Antibody variants against the S1 domain of a phytoplasma polyribonucleotide nucleotidyltransferase

The starting design is an antibody Fv whose heavy-chain loops and first light-chain loop lie across the strands and loops of its target, the S1 motif domain of polyribonucleotide nucleotidyltransferase from Aster yellows witches'-broom phytoplasma.

Target: GTCYQASILRFLSDKQGKMIGAVAQVCPGIEGLIHVNKMKFQKITDVLKIGETVLVKCTKINERGRIDFLLLPKK

Starting design: VH: QVQLVQSGAEVKKPGASVKVSCKGSGYTFTRVLIHWVRQAPGQRLEWIGEILVKNGLTKYNQKFKGRVTLTVDISASTAYMELSSLRSEDTAVYYCARIEGLDHFDIWGQGTLVTVSS VL: DVVMTQSPLSLPVTPGEPASISCRSSQSLDEEDIPTLLNWYLQKPGQSPQLLIYGGSNRFSGVPDRFSGSGSGTDFTLKISRVEAEDVGVYYCMQALYSPRTFGQGTKVEIK

Backbone model:
């Protein structure tokens, strides 16, 4: 449940070119994926920019250690 | 025009350091990752590391074991790669490349030849 | 490190003929909810690398539709449906799922 500040590094797309999320870093060595809802954002790049600091919450760590983040609104 | 322009060729002796610059133009410099990649003669491309321009966050290929330092000077729109304790096997063309959006290198610098010889 | 293995390493072609380049990774590049982070670059003689294909199959802006990428898991292919003289150079695959990012050995395409 703890919230973290993270910096947006880059974006990812699926095989059809559809934006699916952003890679964000909390601190050196700790990166995770901010998932865009499968229903969609219009374009994640219209909401997030590389270098932007955002607030995230860790929701899942998979078997390979990949961290999934939920993007939170700014206060 | 969007471009990355690198500093000129360097000749160094073993044990020295080299600092290669990469000046960006034609885009918002603070909204990119700058990656560094090298290519030794006749060899494959090798990833060195990356730096997030906005705040200087870095990630390095462990192969270089702390011999590489990536920095940026936002006011000069320039990224730097410093490689220390040079060895003859560090002879290569060094490239900078950017990620502006999706996870791919869309624009590359022209390359900087670094020659390490005794 | 994930090892990327290309074949063939040298590919002489006649203009107008198709070409196919294989790239194999030592670990699967399949990951739940992550696209295939496999890119193809072309380095023309005397030039810096340029992006052709990203995400396994997406053509970068300005890349002719004779170039196509496919594959999943550990096996990936770049195809050129009809090679032109301007297509000569060394083609590299690169995986971006695992750190460090790693490239294949390159495939030199040349006119015979």
């Amino acid at each position: 449940g703890t919230c973290y500040q993270a910096s947006i590094l880059r974006f990812l797309s699926d095989k059809q070119g559809k934006m699916i999320g952003a890679v964000a870093q909390v601190c050196p060595g700790i990166e995770g994926l901010i998932h865009v809802n499968k229903m969609k954002f219009q374009k994640i790049t219209d909401v997030l920019k590389i270098g932007e600091t955002v607030l995230v919450k860790c929701t899942k760590i998979n078997e390979r250690g990949r961290i999934d983040f939920l993007l939170l609104p700014k206060k | 025009q969007v471009q990355l322009v690198q500093s000129g060729a360097e000749v160094k002796k073993p044990g020295a350091s080299v600092k290669v610059s990469c000046k960006g133009s034609g885009y918002t410099f603070t909204r990119v990752l700058i990656h560094w990649v090298r290519q030794a003669p006749g060899q494959r491309l090798e990833w060195i590391g990356e730096i997030l321009v906005k705040n200087g966050l870095t990630k390095y290929n462990q192969k270089f074991k702390g011999r590489v330092t990536l920095t940026v000077d936002i006011s000069a729109s320039t990224a730097y790669m410093e490689l220390s304790s040079l060895r003859s096997e560090d002879t290569a063309v060094y490239y900078c490349a950017r990620i502006e959006g999706l996870d791919h290198f869309d624009i590359w610098g022209q390359g900087t030849l670094v020659t390490v010889s005794s | 490190d994930v090892v990327m293995t290309q074949s063939p390493l040298s590919l002489p072609v006649t203009p107008g003929e198709p070409a196919s380049i294989s790239c194999r990774s030592s670990q699967s590049l399949d990951e739940e909810d992550i696209p295939t982070l496999l890119n193809w670059y072309l380095q023309k003689p005397g030039q810096s690398p340029q992006l052709l294909i990203y995400g396994g199959s997406n053509r970068f802006s300005g890349v002719p539709d004779r170039f196509s990428g496919s594959g999943s898991g550990t096996d990936f292919t770049l195809k050129i449906s009809r090679v032109e003289a301007e297509d000569v150079g060394v083609y590299y695959c690169m995986q971006a799922l695992y750190s460090p990012r790693t490239f294949g050995q390159g495939t030199k395409v040349e006119i015979k």

Numbering runs sequentially along each chain. All structures and binding effects here are a model's computed judgments of the interface, not measurements.

Heavy-chain L33 and L52 rest on target L9, while heavy-chain I99 and D103 meet target R10. Light-chain E31 pairs with target R64 and R66.

What does light-chain E31D do?

Prediction: Computed binding goes up, and this mutant becomes the running best. The shorter acid keeps the hydrogen bond to target N62 and the salt bridge to target R66 but gives up the bridge to target R64. The contacts do not explain the gain.

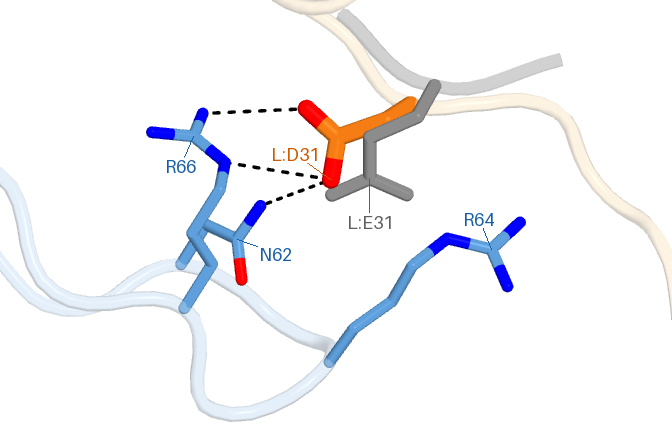
Light-chain E31D beside target N62, R64 and R66, with the old side chain gray, the new one orange and target residues blue. Only one of the repeated predictions is pictured each time, with dashes for its possible hydrogen bonds; some don't hold up in repeat predictions, and the text doesn't count them.

How does heavy-chain K54T fare?

Prediction: It is expected to reduce affinity sharply. The lysine lies against target G51, which a short, branched threonine may be unable to reach. The mutant has no reliable modelled pose to confirm this.

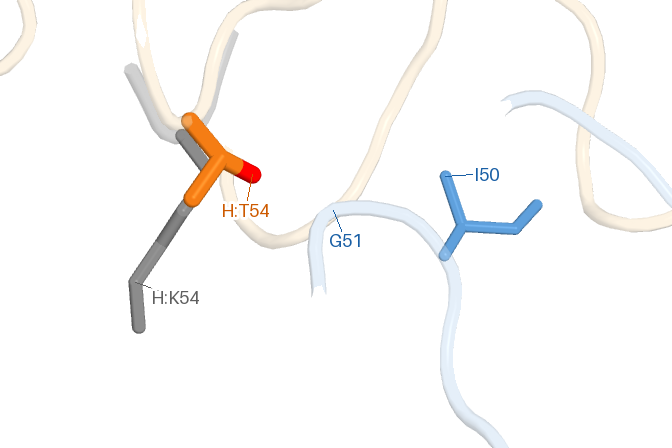
Heavy-chain K54T near target I50 and G51.

What about heavy-chain L52Y/light-chain N58H?

Prediction: Computed binding goes far down. Heavy-chain L52 sits against target L9 and G51, and light-chain N58 hydrogen-bonds to the backbone of target D14 and G17. Either new ring could disturb a close fit, but the mutant cannot be placed with confidence, and the pair does not show which change is responsible.

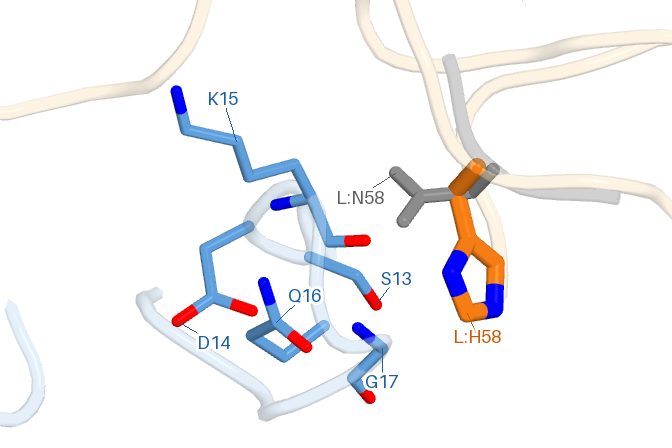
Light-chain N58H beside target residues S13 through G17.

What follows from heavy-chain L57D?

Prediction: The change is expected to enhance affinity and joins the running best. Leucine only grazes target S7 and Q25, and aspartate grazes Q25 alone. A polar group may suit this rim position better than a greasy one. Elsewhere, heavy-chain R31 no longer sits close to the like charge of target K49.

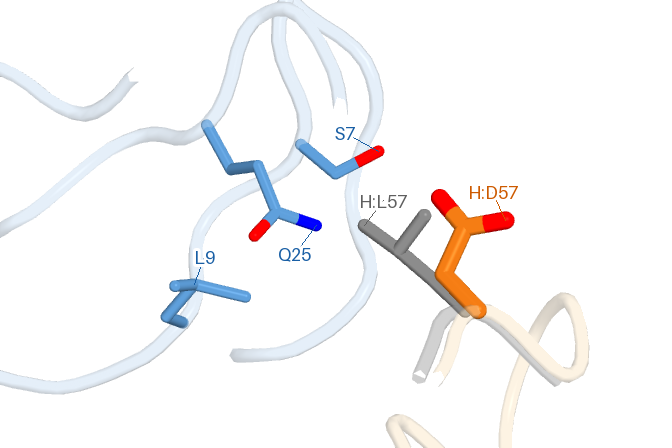
Heavy-chain L57D with target S7, L9 and Q25.

How does heavy-chain I99L compare?

Prediction: Computed binding drops steeply. Isoleucine lies against target R10, whereas the leucine mutant yields no dependable pose. Since the two side chains are the same size, the position of the branch probably matters.

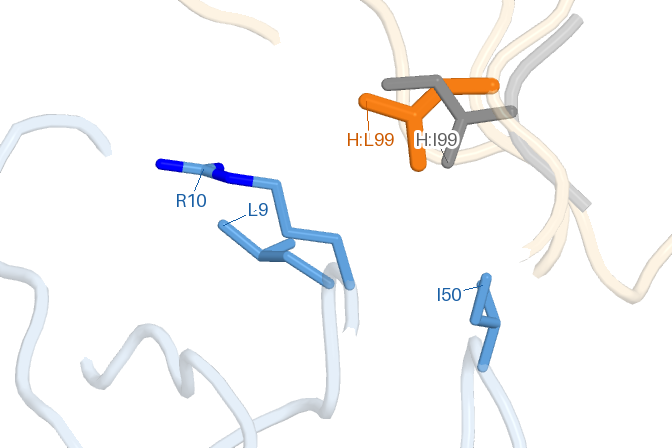
Heavy-chain I99L near target L9, R10 and I50.

What does heavy-chain L52Y do alone?

Prediction: A large loss of affinity is expected, so this change needs no partner to do harm. The pose is again uncertain, but tyrosine may be too bulky for the space leucine fills against target L9 and G51.

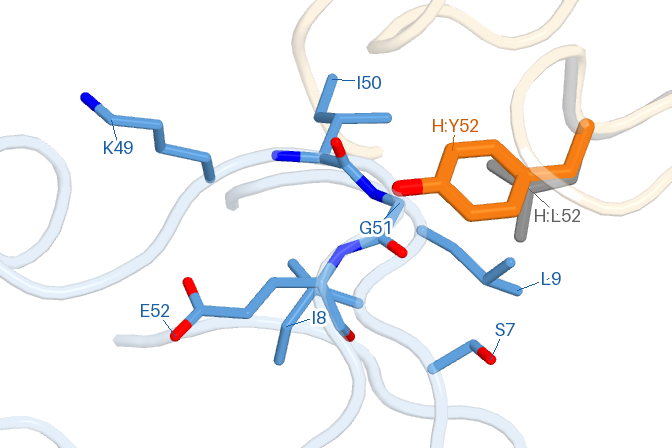
Heavy-chain L52Y laid onto the earlier design's pose, with target S7 to L9 and K49 to E52.

What happens with light-chain P35A?

Prediction: Computed binding goes up greatly, and the change is carried forward. Proline touches target S13, D14 and I20 but has no backbone NH to donate. Alanine has one, and its backbone now hydrogen-bonds to that of target S13, a likely source of the gain. Nearby, light-chain E32 takes over from light-chain D33 in a salt bridge with target R66.

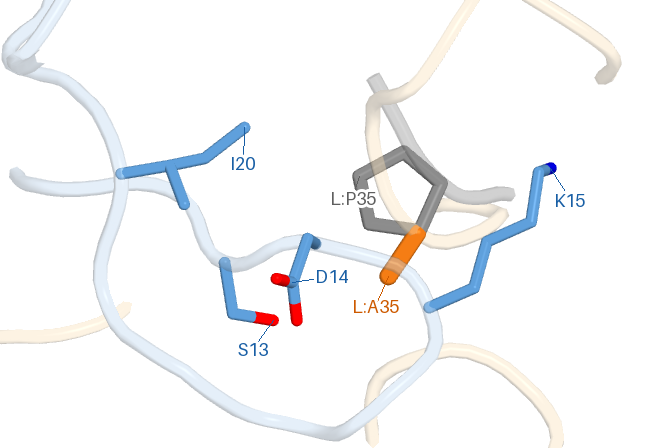
Light-chain P35A with target S13, D14, K15 and I20.

And light-chain T36P/Y98Q?

Prediction: The pair is expected to enhance affinity, and both changes enter the running best. Light-chain P36 brushes target K15, where threonine made no lasting contact, and light-chain Q98 gives up the tyrosine's contact with target R64. That arginine gains a hydrogen bond to the backbone of light-chain D30. Proline may steady the loop, or glutamine may free the arginine, but neither can be credited alone.

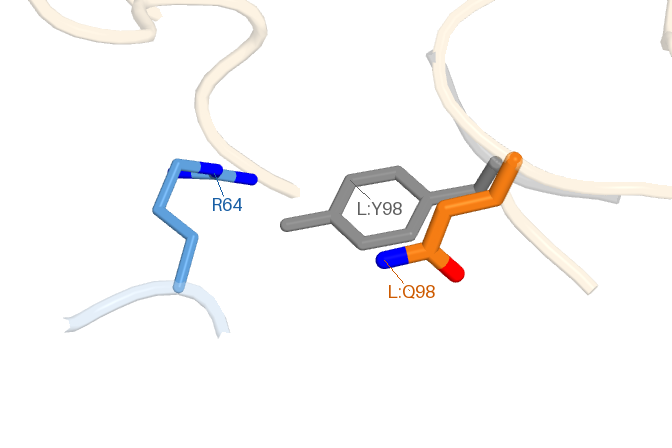
Light-chain Y98Q beside target R64.

How does heavy-chain L52Y behave in this background?

Prediction: Computed binding falls far below the running best. Tyrosine keeps leucine's contacts, reaches target S7 and hydrogen-bonds to the backbone of target I8 and G51. However, heavy-chain N55 loses its hydrogen bond to target S7, and heavy-chain L33 leaves target R10. The ring seems to win its contacts by displacing its neighbours.

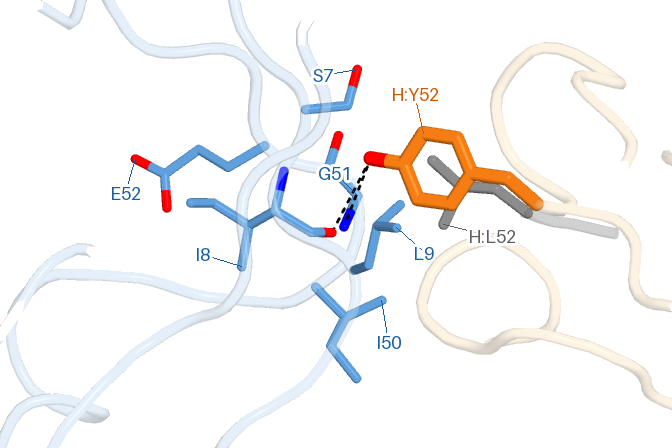
Heavy-chain L52Y among target S7 to L9 and I50 to E52.

What is the effect of light-chain L37F?

Prediction: Computed binding is essentially unchanged, and the running best keeps leucine. Both side chains rest on target L12, so either hydrophobic group appears to serve.

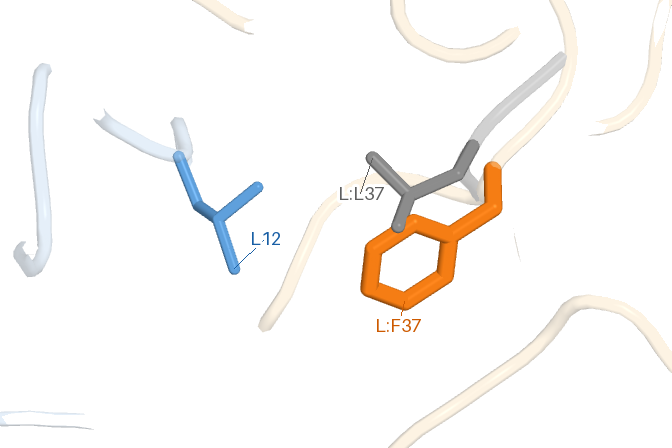
Light-chain L37F next to target L12.

What comes of heavy-chain D103L/light-chain I34Y?

Prediction: Together they are expected to reduce affinity greatly, and no trustworthy pose emerges. Leucine cannot replace the salt bridge from heavy-chain D103 to target R10, and tyrosine may crowd the spot where light-chain I34 meets target L12, L33 and R66. Either or both could be responsible.

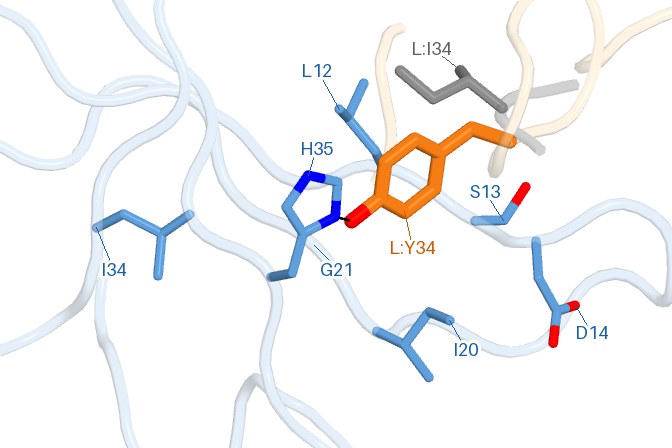
Light-chain I34Y with target residues including L12, S13, I20 and H35.

What does light-chain D31K do?

Prediction: Computed binding goes down. Aspartate hydrogen-bonds to target N62 and forms a salt bridge with target R66. Lysine loses both interactions and sets a positive charge against that arginine, so repulsion is a plausible cause.

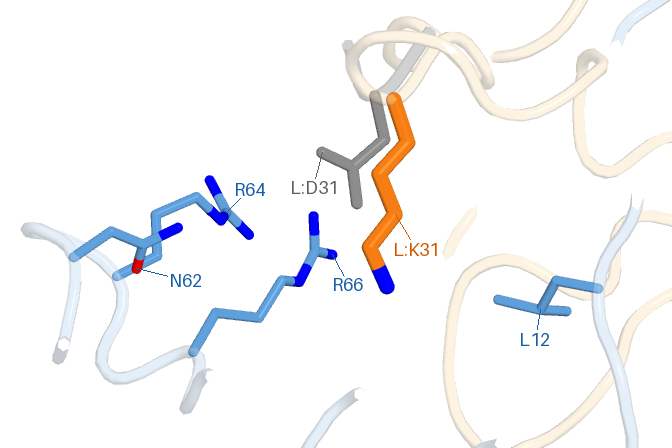
Light-chain D31K near target L12, N62, R64 and R66.

How does light-chain R101F fare?

Prediction: Expected affidity is much reduced. Phenylalanine removes a like charge near target R10 but makes no steady contact itself. Meanwhile, heavy-chain D103 loses its backbone hydrogen bond with target F11, and light-chain I34 leaves target R66. The light-chain arginine may therefore help hold the binding loops in place.

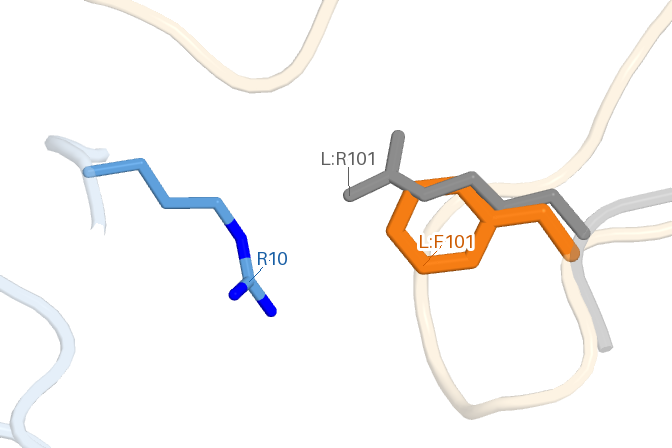
Light-chain R101F beside target R10.

What about heavy-chain L52I/light-chain D33E?

Prediction: This mutant lowers computed binding. Heavy-chain I52 still touches target L9 but not G51, and heavy-chain L33 slips off target R10. Light-chain E33 keeps the aspartate's contacts with target I20 and H35. That points toward the heavy-chain change, though the pair cannot prove it.

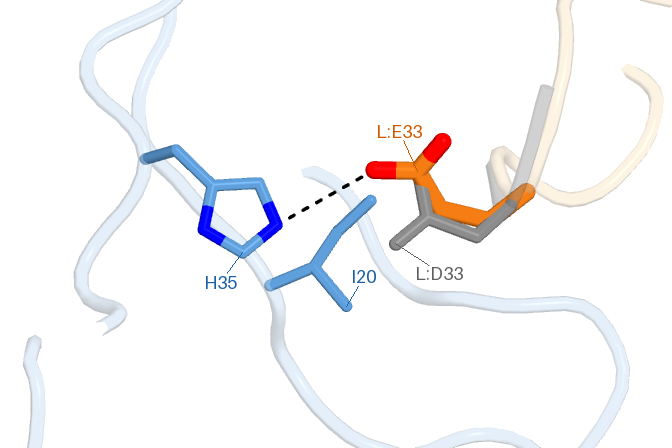
Light-chain D33E with target I20 and H35.

What happens with heavy-chain D103S?

Prediction: The change is expected to reduce affinity. Serine offers target R10 a hydrogen bond in place of a salt bridge, and the backbone bond with target F11 disappears. Heavy-chain L33 and I99 also lose touch with target R10, suggesting that the aspartate positions this arginine for its neighbours.

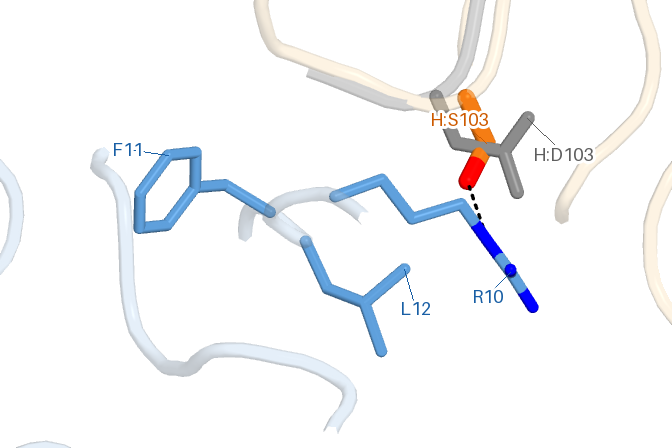
Heavy-chain D103S near target R10, F11 and L12.

The best design overall combines heavy-chain L57D with light-chain E31D/P35A/T36P/Y98Q, and its computed binding is far above that of the start.

Final design: VH: QVQLVQSGAEVKKPGASVKVSCKGSGYTFTRVLIHWVRQAPGQRLEWIGEILVKNGDTKYNQKFKGRVTLTVDISASTAYMELSSLRSEDTAVYYCARIEGLDHFDIWGQGTLVTVSS VL: DVVMTQSPLSLPVTPGEPASISCRSSQSLDDEDIAPLLNWYLQKPGQSPQLLIYGGSNRFSGVPDRFSGSGSGTDFTLKISRVEAEDVGVYYCMQALQSPRTFGQGTKVEIK

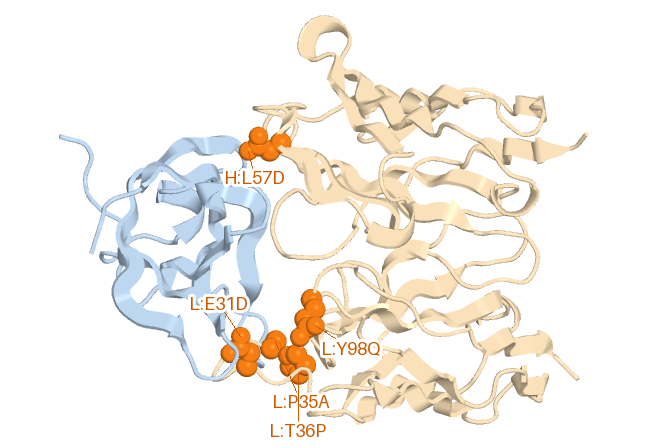
The final complex, with the target pale blue, the binder pale orange and side chains that differ from the start as orange spheres.

What does this target want from a binder?

Around target L9, R10 and G51, the predictions favor closely fitted heavy-chain side chains: leucine at 52, a long lysine at 54, isoleucine at 99 and an aspartate at 103 to pair with the arginine. At the rim, heavy-chain 57 does better as aspartate than as leucine.

On the light chain, they favor a short acid at 31 facing target N62 and R66, alanine at 35 with its backbone free to bond to target S13, and proline at 36 together with glutamine at 98. Light-chain 37 accepts leucine or phenylalanine, and light-chain R101 is worth keeping despite the nearby like charge.

The predictions argue against an aromatic ring at heavy-chain 52, threonine at heavy-chain 54, shifted branching at heavy-chain 99, loss of the acid at heavy-chain 103 and a positive charge at light-chain 31.